# Reshaping a minibinder against the endoribonuclease YbeY

A phenylalanine on a strand of the target, endoribonuclease YbeY from Actinomycetota, sits amid a hydrophobic patch flanked by acidic side chains. An 87-residue minibinder lays two helices across this site. Every structure and binding effect described here comes from computation, not measurement.

Target sequence: MLIYQKRNNLKVTFNGYFYKEEKKGIKKAIEVFNSYFNISDEFYFNLNSISKHEISNLNSEYFNKKGPTDVLSFPLFSGIVEINQLNIENEETLGDMFFCRSILKMNAAKYHKSLIEELQLVLVHGLLHLVGYTHADESELRKRENAILDKVWNGLIKN

Starting binder: MIFPSISGLSPSDQKLFKAYVRAAKYLIDLFRDFIEKLKEQGKVSEEEKRRYRREARRLKRIVRRLMEIGGKDSEEVKALLEALKKL

Predicted complex (target, then binder):
Amino acid sequence: MLIYQKRNNLKVTFNGYFYKEEKKGIKKAIEVFNSYFNISDEFYFNLNSISKHEISNLNSEYFNKKGPTDVLSFPLFSGIVEINQLNIENEETLGDMFFCRSILKMNAAKYHKSLIEELQLVLVHGLLHLVGYTHADESELRKRENAILDKVWNGLIKN
Amino acid sequence: MIFPSISGLSPSDQKLFKAYVRAAKYLIDLFRDFIEKLKEQGKVSEEEKRRYRREARRLKRIVRRLMEIGGKDSEEVKALLEALKKL
Repeated sequence: MLIYQKRNNLKVTFNGYFYKEEKKGIKKAIEVFNSYFNISDEFYFNLNSISKHEISNLNSEYFNKKGPTDVLSFPLFSGIVEINQLNIENEETLGDMFFCRSILKMNAAKYHKSLIEELQLVLVHGLLHLVGYTHADESELRKRENAILDKVWNGLIKN
Repeated sequence: MIFPSISGLSPSDQKLFKAYVRAAKYLIDLFRDFIEKLKEQGKVSEEEKRRYRREARRLKRIVRRLMEIGGKDSEEVKALLEALKKL
């Protein structure tokens, strides 16, 4: 049991500019997320803060029908089974998420959430895609997302 | 000439593949800028060396994924491989 209780979270690499409060909120959401998936500390993902122009160039028609436009996720594995079976000599990235702070702020205001709550929402959504949830799993994705976010926003996480 | 992969994908999968290609090009451009900065400063810290190796592995993994989706002979993958060689 103790050797399976790593306490290490899934790691994140921050690319671009992040405020301290954003990093704190992101790390909390990752910890809660990984309490459900137990991804080893040999994995990380890249979280990219980019301009509105940049995300518009990436988002050309990709998500126009199927999901939120304030985050883009690009998974590198087919799902959690592949992730858990990989023999790793060096740390491995699960993939990339791209978001735009100005769009995030607009959506936070629109949905009556704080910027940090909206960031946590899009982060959990994107992480579910990185571990293999797809549009075909929409009902299960939404169920899992809601459970995780409820714990992030209303649950207690011990230090 | 027959491109074996991308024209055979569903419209949704073609959009995903093209979005990955755009993301890969963006990340290659960022890595090129990082490499140019290292060349200009001369001395490279251990943290910078670790980041270089990490980014190289990331890009290789992305290209591998794109080959799985679109096939190694696609014009998009060939263009990405050429861009990686220029780094």

The binder's first helix covers that residue, the target's Phe74, along with Leu58 and Phe98. Its second helix faces the target's Leu76, Glu91, Glu92 and Asp96. Each mutant is built on the working design, the best so far, and compared with it.

## Arginine 54 to phenylalanine

The binder's Arg54, on the second helix, hydrogen-bonds to the target's Thr13, rests against Tyr44 and forms a salt bridge with Glu91. Put simply, phenylalanine here is predicted to make the binder stick far less tightly. The ring only grazes Glu91, and probably fails because it offers neither charge nor a hydrogen-bond donor.

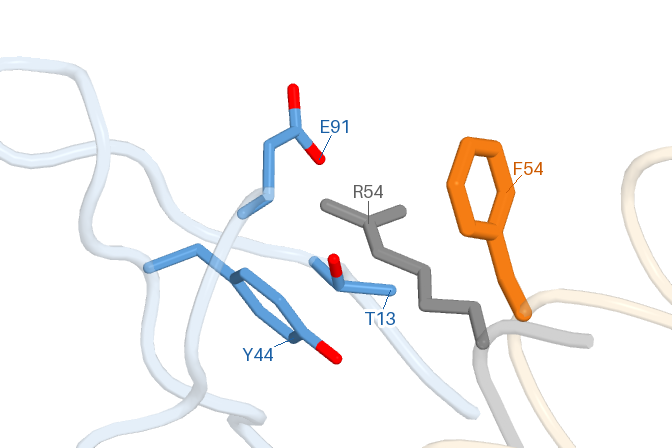
Arginine 54 to phenylalanine beside the target's Thr13, Tyr44 and Glu91, with the old side chain gray, the new one orange and target residues blue. Each close-up shows one of several predicted models, with close polar atoms joined by dashes; the text goes by what most predictions agree on, which may be fewer bonds.

## Leucine 16 to glutamate

The binder's Leu16, on the first helix, just brushes the target's Tyr62. Assessed with glutamate there, the mutant outperforms the working design in prediction and takes its place. Glu16 makes only a glancing contact with the target's Phe74, so the contacts do not explain the gain.

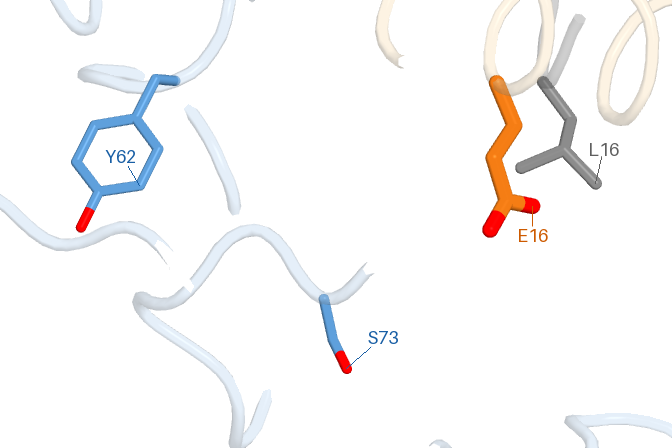
Leucine 16 to glutamate, with the target's Tyr62 and Ser73.

## Leucine 27 to phenylalanine

The binder's Leu27, on the first helix, lies against the target's Phe98. Once phenylalanine is introduced, the modelled interaction weakens sharply. The ring touches Phe98 and Asp96, but along the same helix the binder's Lys15, Ala19 and Arg22 lose contacts with the target's Glu61, Phe74 and Leu58, respectively. The extra bulk may keep the helix from seating.

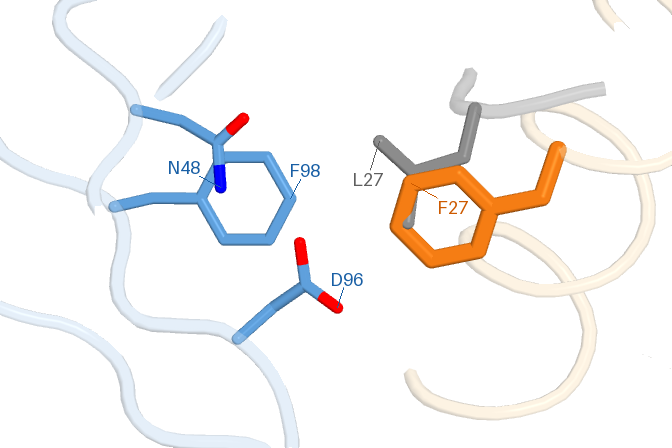
Leucine 27 to phenylalanine, with the target's Asn48, Asp96 and Phe98.

## Tyrosine 26 to phenylalanine and arginine 54 to glycine

The binder's Tyr26, on the first helix, nestles against the target's Ile50, Glu54 and Phe98 and hydrogen-bonds to Glu54. Its Arg54 holds the target's Thr13, Tyr44 and Glu91. Set against the working design, the double mutant's predicted binding is judged much worse. Phe26 keeps the packing and adds the target's Leu58, but lacks the hydrogen-bonding hydroxyl, while Gly54 makes no lasting contact. Losing the arginine could be enough, as the earlier change there suggests, but the two effects are not separated.

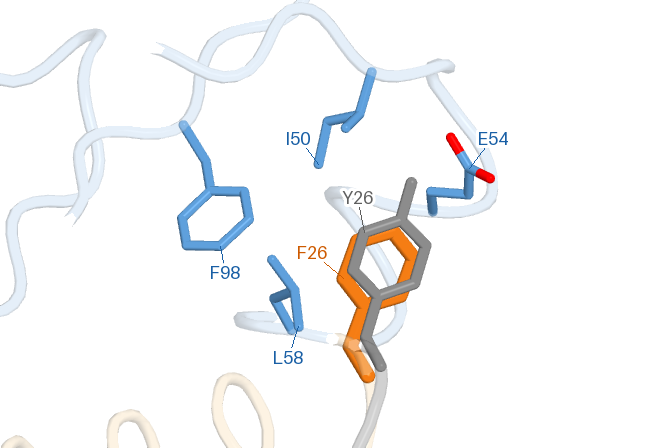
Tyrosine 26 to phenylalanine, with the target's Ile50, Glu54, Leu58 and Phe98.

## Arginine 58 to valine

The binder's Arg58, on the second helix, lies along the target's Asn46 and Thr93 and pairs with Asp96. By the model's reckoning, the valine mutant is a far weaker binder. It cannot be placed reliably on the target, plausibly because a short, nonpolar side chain leaves this polar patch without a partner.

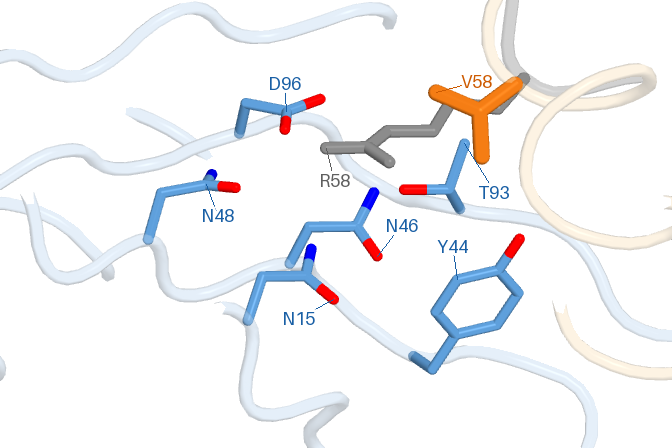
Arginine 58 to valine, with target residues including Asn46, Thr93 and Asp96.

## Isoleucine 62 to arginine

The binder's Ile62, on the second helix, leans on the target's Leu76. In short, arginine here is expected to loosen the binder's hold. It keeps that contact, hydrogen-bonds to the backbone of the target's Phe74 and forms a salt bridge with Asp96, while the binder's Ala23 leaves the target's Phe98. Fitting a long, charged side chain among hydrophobic ones may cost more than the new bonds repay.

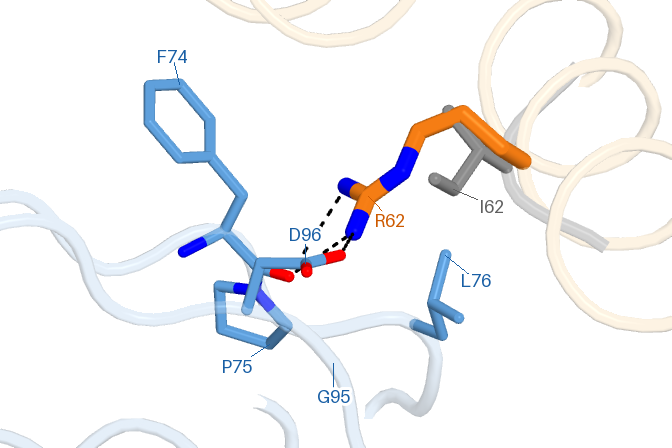
Isoleucine 62 to arginine, with target residues including Phe74, Leu76 and Asp96.

## Tyrosine 20 to leucine

The binder's Tyr20, on the first helix, packs against the target's Phe74 and hydrogen-bonds to its backbone. Assessed with leucine there, the mutant falls far short of the working design in predicted binding. The binder adopts a different pose, with Leu20 making no consistent contact. The tyrosine's ring and hydroxyl likely help fix the helix in position.

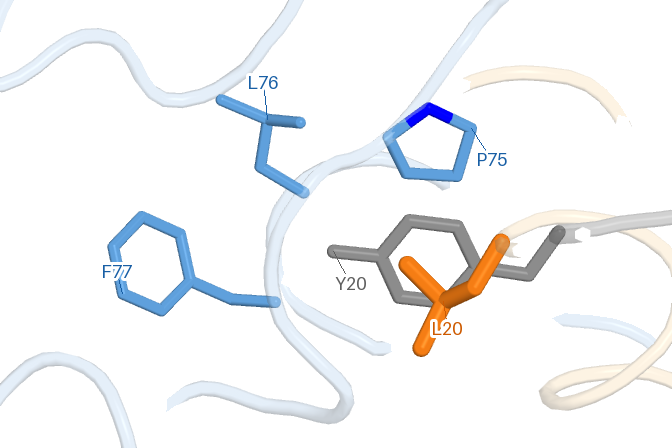
Tyrosine 20 to leucine near the target's Pro75, Leu76 and Phe77, with the old binder laid onto the new pose.

## Lysine 15 to glutamate and arginine 22 to histidine

On the binder's first helix, Lys15 pairs with the target's Glu61, and Arg22 lies on the target's Leu58, hydrogen-bonding to the backbone of Asn57 and Leu58. With both changes in place, the computed interaction weakens. Glu15 rests on the target's Tyr62 with no salt bridge, and His22 keeps only the packing. Either loss could be responsible.

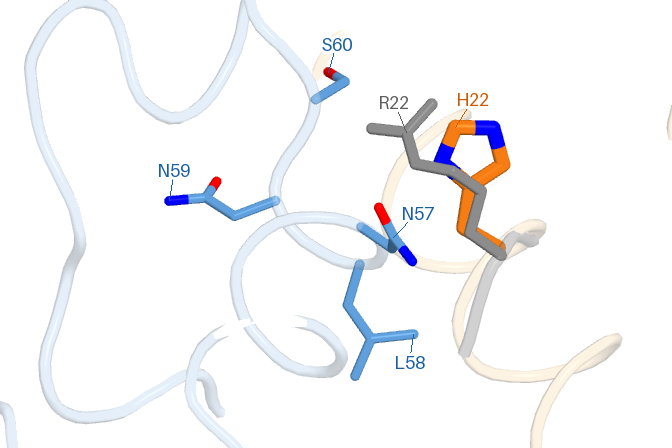
Arginine 22 to histidine, with target residues including Asn57 and Leu58.

## Arginine 65 to lysine and serine 74 to threonine

The binder's Arg65, on the second helix, touches the target's Leu76, while its Ser74 sits in a loop with no regular target contact. Compared with the working design, this mutant's predicted binding is about equivalent, and neither change is kept. Lys65 skims the target's Pro75 and Leu76, and Thr74 stays clear. Both positions seem to tolerate conservative changes.

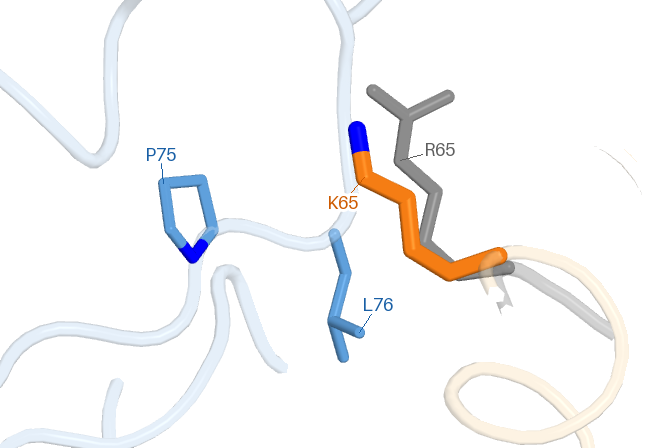
Arginine 65 to lysine, with the target's Pro75 and Leu76.

## Glutamate 16 to aspartate

The binder's Glu16 lightly touches the target's Phe74. The model rates the aspartate mutant a weaker binder. Asp16 gains a hydrogen bond to the target's Tyr62, but the pose shifts and the binder's Lys15 loses its salt bridge to the target's Glu61. Since the charge is the same, side-chain length or aspartate's poorer fit in helices may matter.

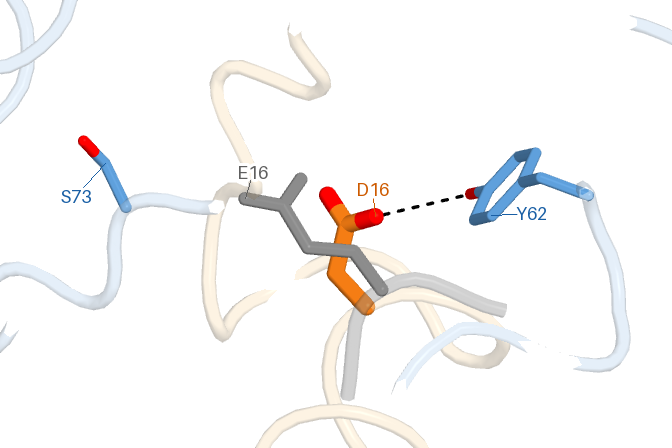
Glutamate 16 to aspartate, with the target's Tyr62 and Ser73.

## Arginine 22 to tyrosine

The binder's Arg22 donates hydrogen bonds to the backbone of the target's Asn57 and Leu58. Simply put, tyrosine is predicted to make the binder stick less tightly. Like histidine, it packs against Leu58 without those bonds, which suggests that this spot favors arginine's long reach to the carbonyls.

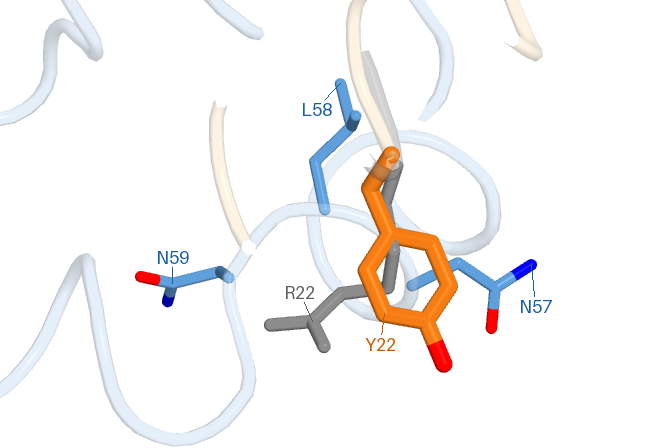
Arginine 22 to tyrosine, with the target's Asn57, Leu58 and Asn59.

## Tyrosine 20 to leucine and arginine 58 to asparagine

The binder's Tyr20 engages the target's Phe74, and its Arg58 pairs with the target's Asp96. Assessed in the model, the double mutant greatly underperforms the working design. No dependable pose emerges. Leucine 20 alone is already very damaging, so this says little about asparagine 58.

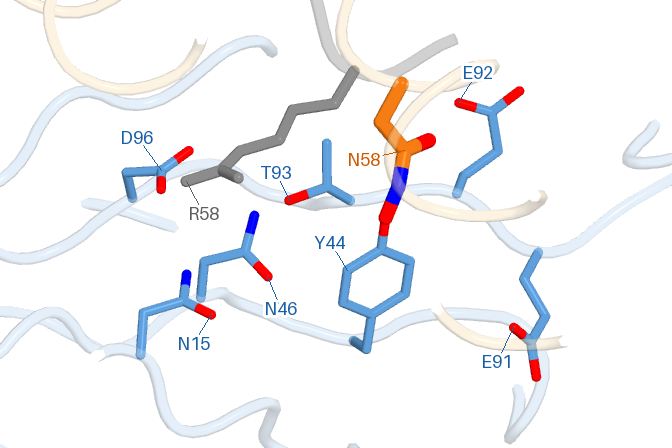
Arginine 58 to asparagine, with target residues including Asn46, Thr93 and Asp96.

## Lysine 25 to arginine and arginine 61 to methionine

The binder's Lys25, on the first helix, has no stable target contact. Its Arg61, on the second, touches the target's Leu76 and pairs with Glu92. Once both changes are introduced, the predicted interaction strengthens, and this mutant becomes the working design.

Arg25 stays out of contact, while Met61 gives up the salt bridge and packs against the target's Leu76, Phe77 and Glu92. Elsewhere, the binder's Glu16 gains a hydrogen bond to the target's His135 and its Arg50 pairs with Glu91, though its Arg54 now sits near the target's like-charged Lys11. A flexible, nonpolar side chain plausibly suits Leu76 and Phe77, but neither change is tested alone.

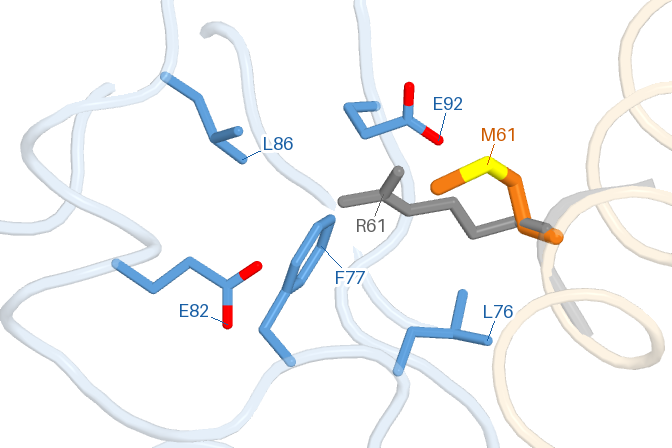
Arginine 61 to methionine, with target residues including Leu76, Phe77 and Glu92.

## Tyrosine 20 to proline and tyrosine 26 to glutamate

The binder's Tyr20 hydrogen-bonds to the backbone of the target's Phe74 and Pro75, while its Tyr26 covers the target's Ile50, Glu54, Leu58 and Phe98. Weighed against the working design, this mutant's computed binding is far worse. Its placement is uncertain. Both aromatic side chains are gone, and proline may also distort the helix.

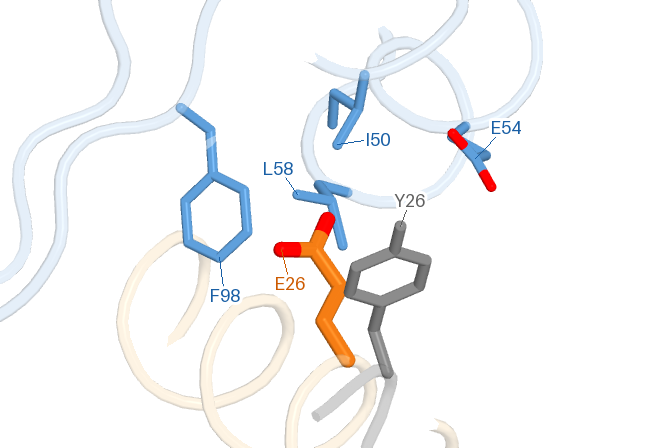
Tyrosine 26 to glutamate near the target's Ile50, Glu54, Leu58 and Phe98, with the mutant laid onto the earlier design's pose.

## Tyrosine 26 to glutamate

Here only the binder's Tyr26 changes, with its hydrophobic packing and hydrogen bond to the target's Glu54. By the model's estimate, this mutant is a much weaker binder. Again there is no trustworthy pose, so this change suffices without the proline. A carboxylate probably suits neither the hydrophobic surface nor the target's neighboring Glu54.

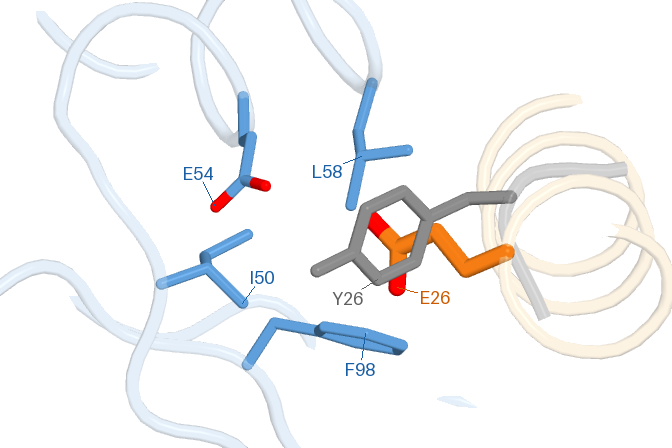
Tyrosine 26 to glutamate alone, laid onto the earlier design's pose beside the target's Ile50, Glu54, Leu58 and Phe98.

## Lysine 15 to arginine

The binder's Lys15 forms a salt bridge with the target's Glu61. Put plainly, arginine is predicted to leave the binder sticking about as before, and it is not kept. Arg15 makes the same bridge, so either positive side chain appears to serve.

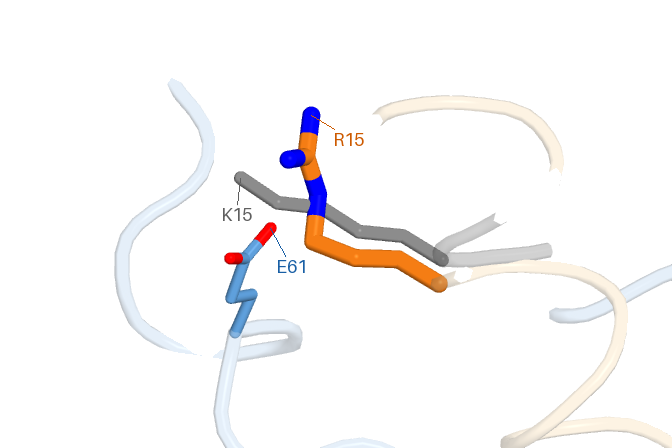
Lysine 15 to arginine, with the target's Glu61.

## What this target wants from a binder

The best design carries leucine 16 to glutamate, lysine 25 to arginine and arginine 61 to methionine. It is predicted to bind better than the start, with a confidently modelled interface.

Final binder: MIFPSISGLSPSDQKEFKAYVRAARYLIDLFRDFIEKLKEQGKVSEEEKRRYRREARRLKMIVRRLMEIGGKDSEEVKALLEALKKL

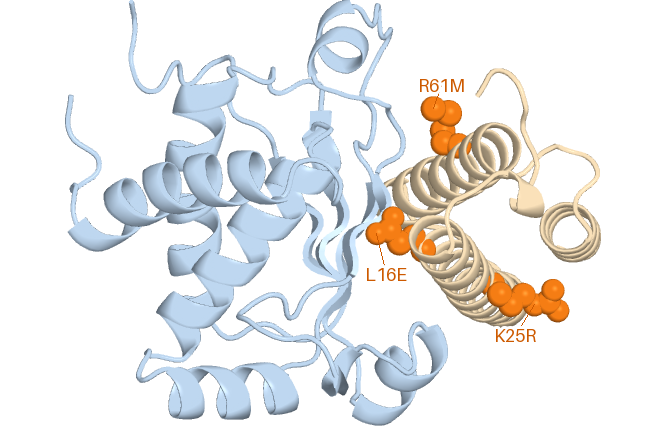
The final complex, with the target pale blue, the binder pale orange and side chains that differ from the start as orange spheres.

On the binder's first helix, the predictions favor Tyr20 against the target's Phe74, Tyr26 between the target's Ile50, Glu54, Leu58 and Phe98, and leucine at 27. They also favor Arg22 for the target's backbone at Asn57 and Leu58, glutamate at 16, and lysine or arginine at 15 facing the target's Glu61.

On the second helix, they favor Arg54 and Arg58 for the target's Glu91 and Asp96, and nonpolar side chains over the target's Leu76: Ile62 and, less certainly, Met61.

They disfavor losing either tyrosine's ring or the arginines at binder positions 22, 54 and 58, adding bulk at 27, and placing glutamate at 26 or arginine at 62. A new hydrogen bond or salt bridge is no guarantee of predicted gain when existing contacts are disturbed.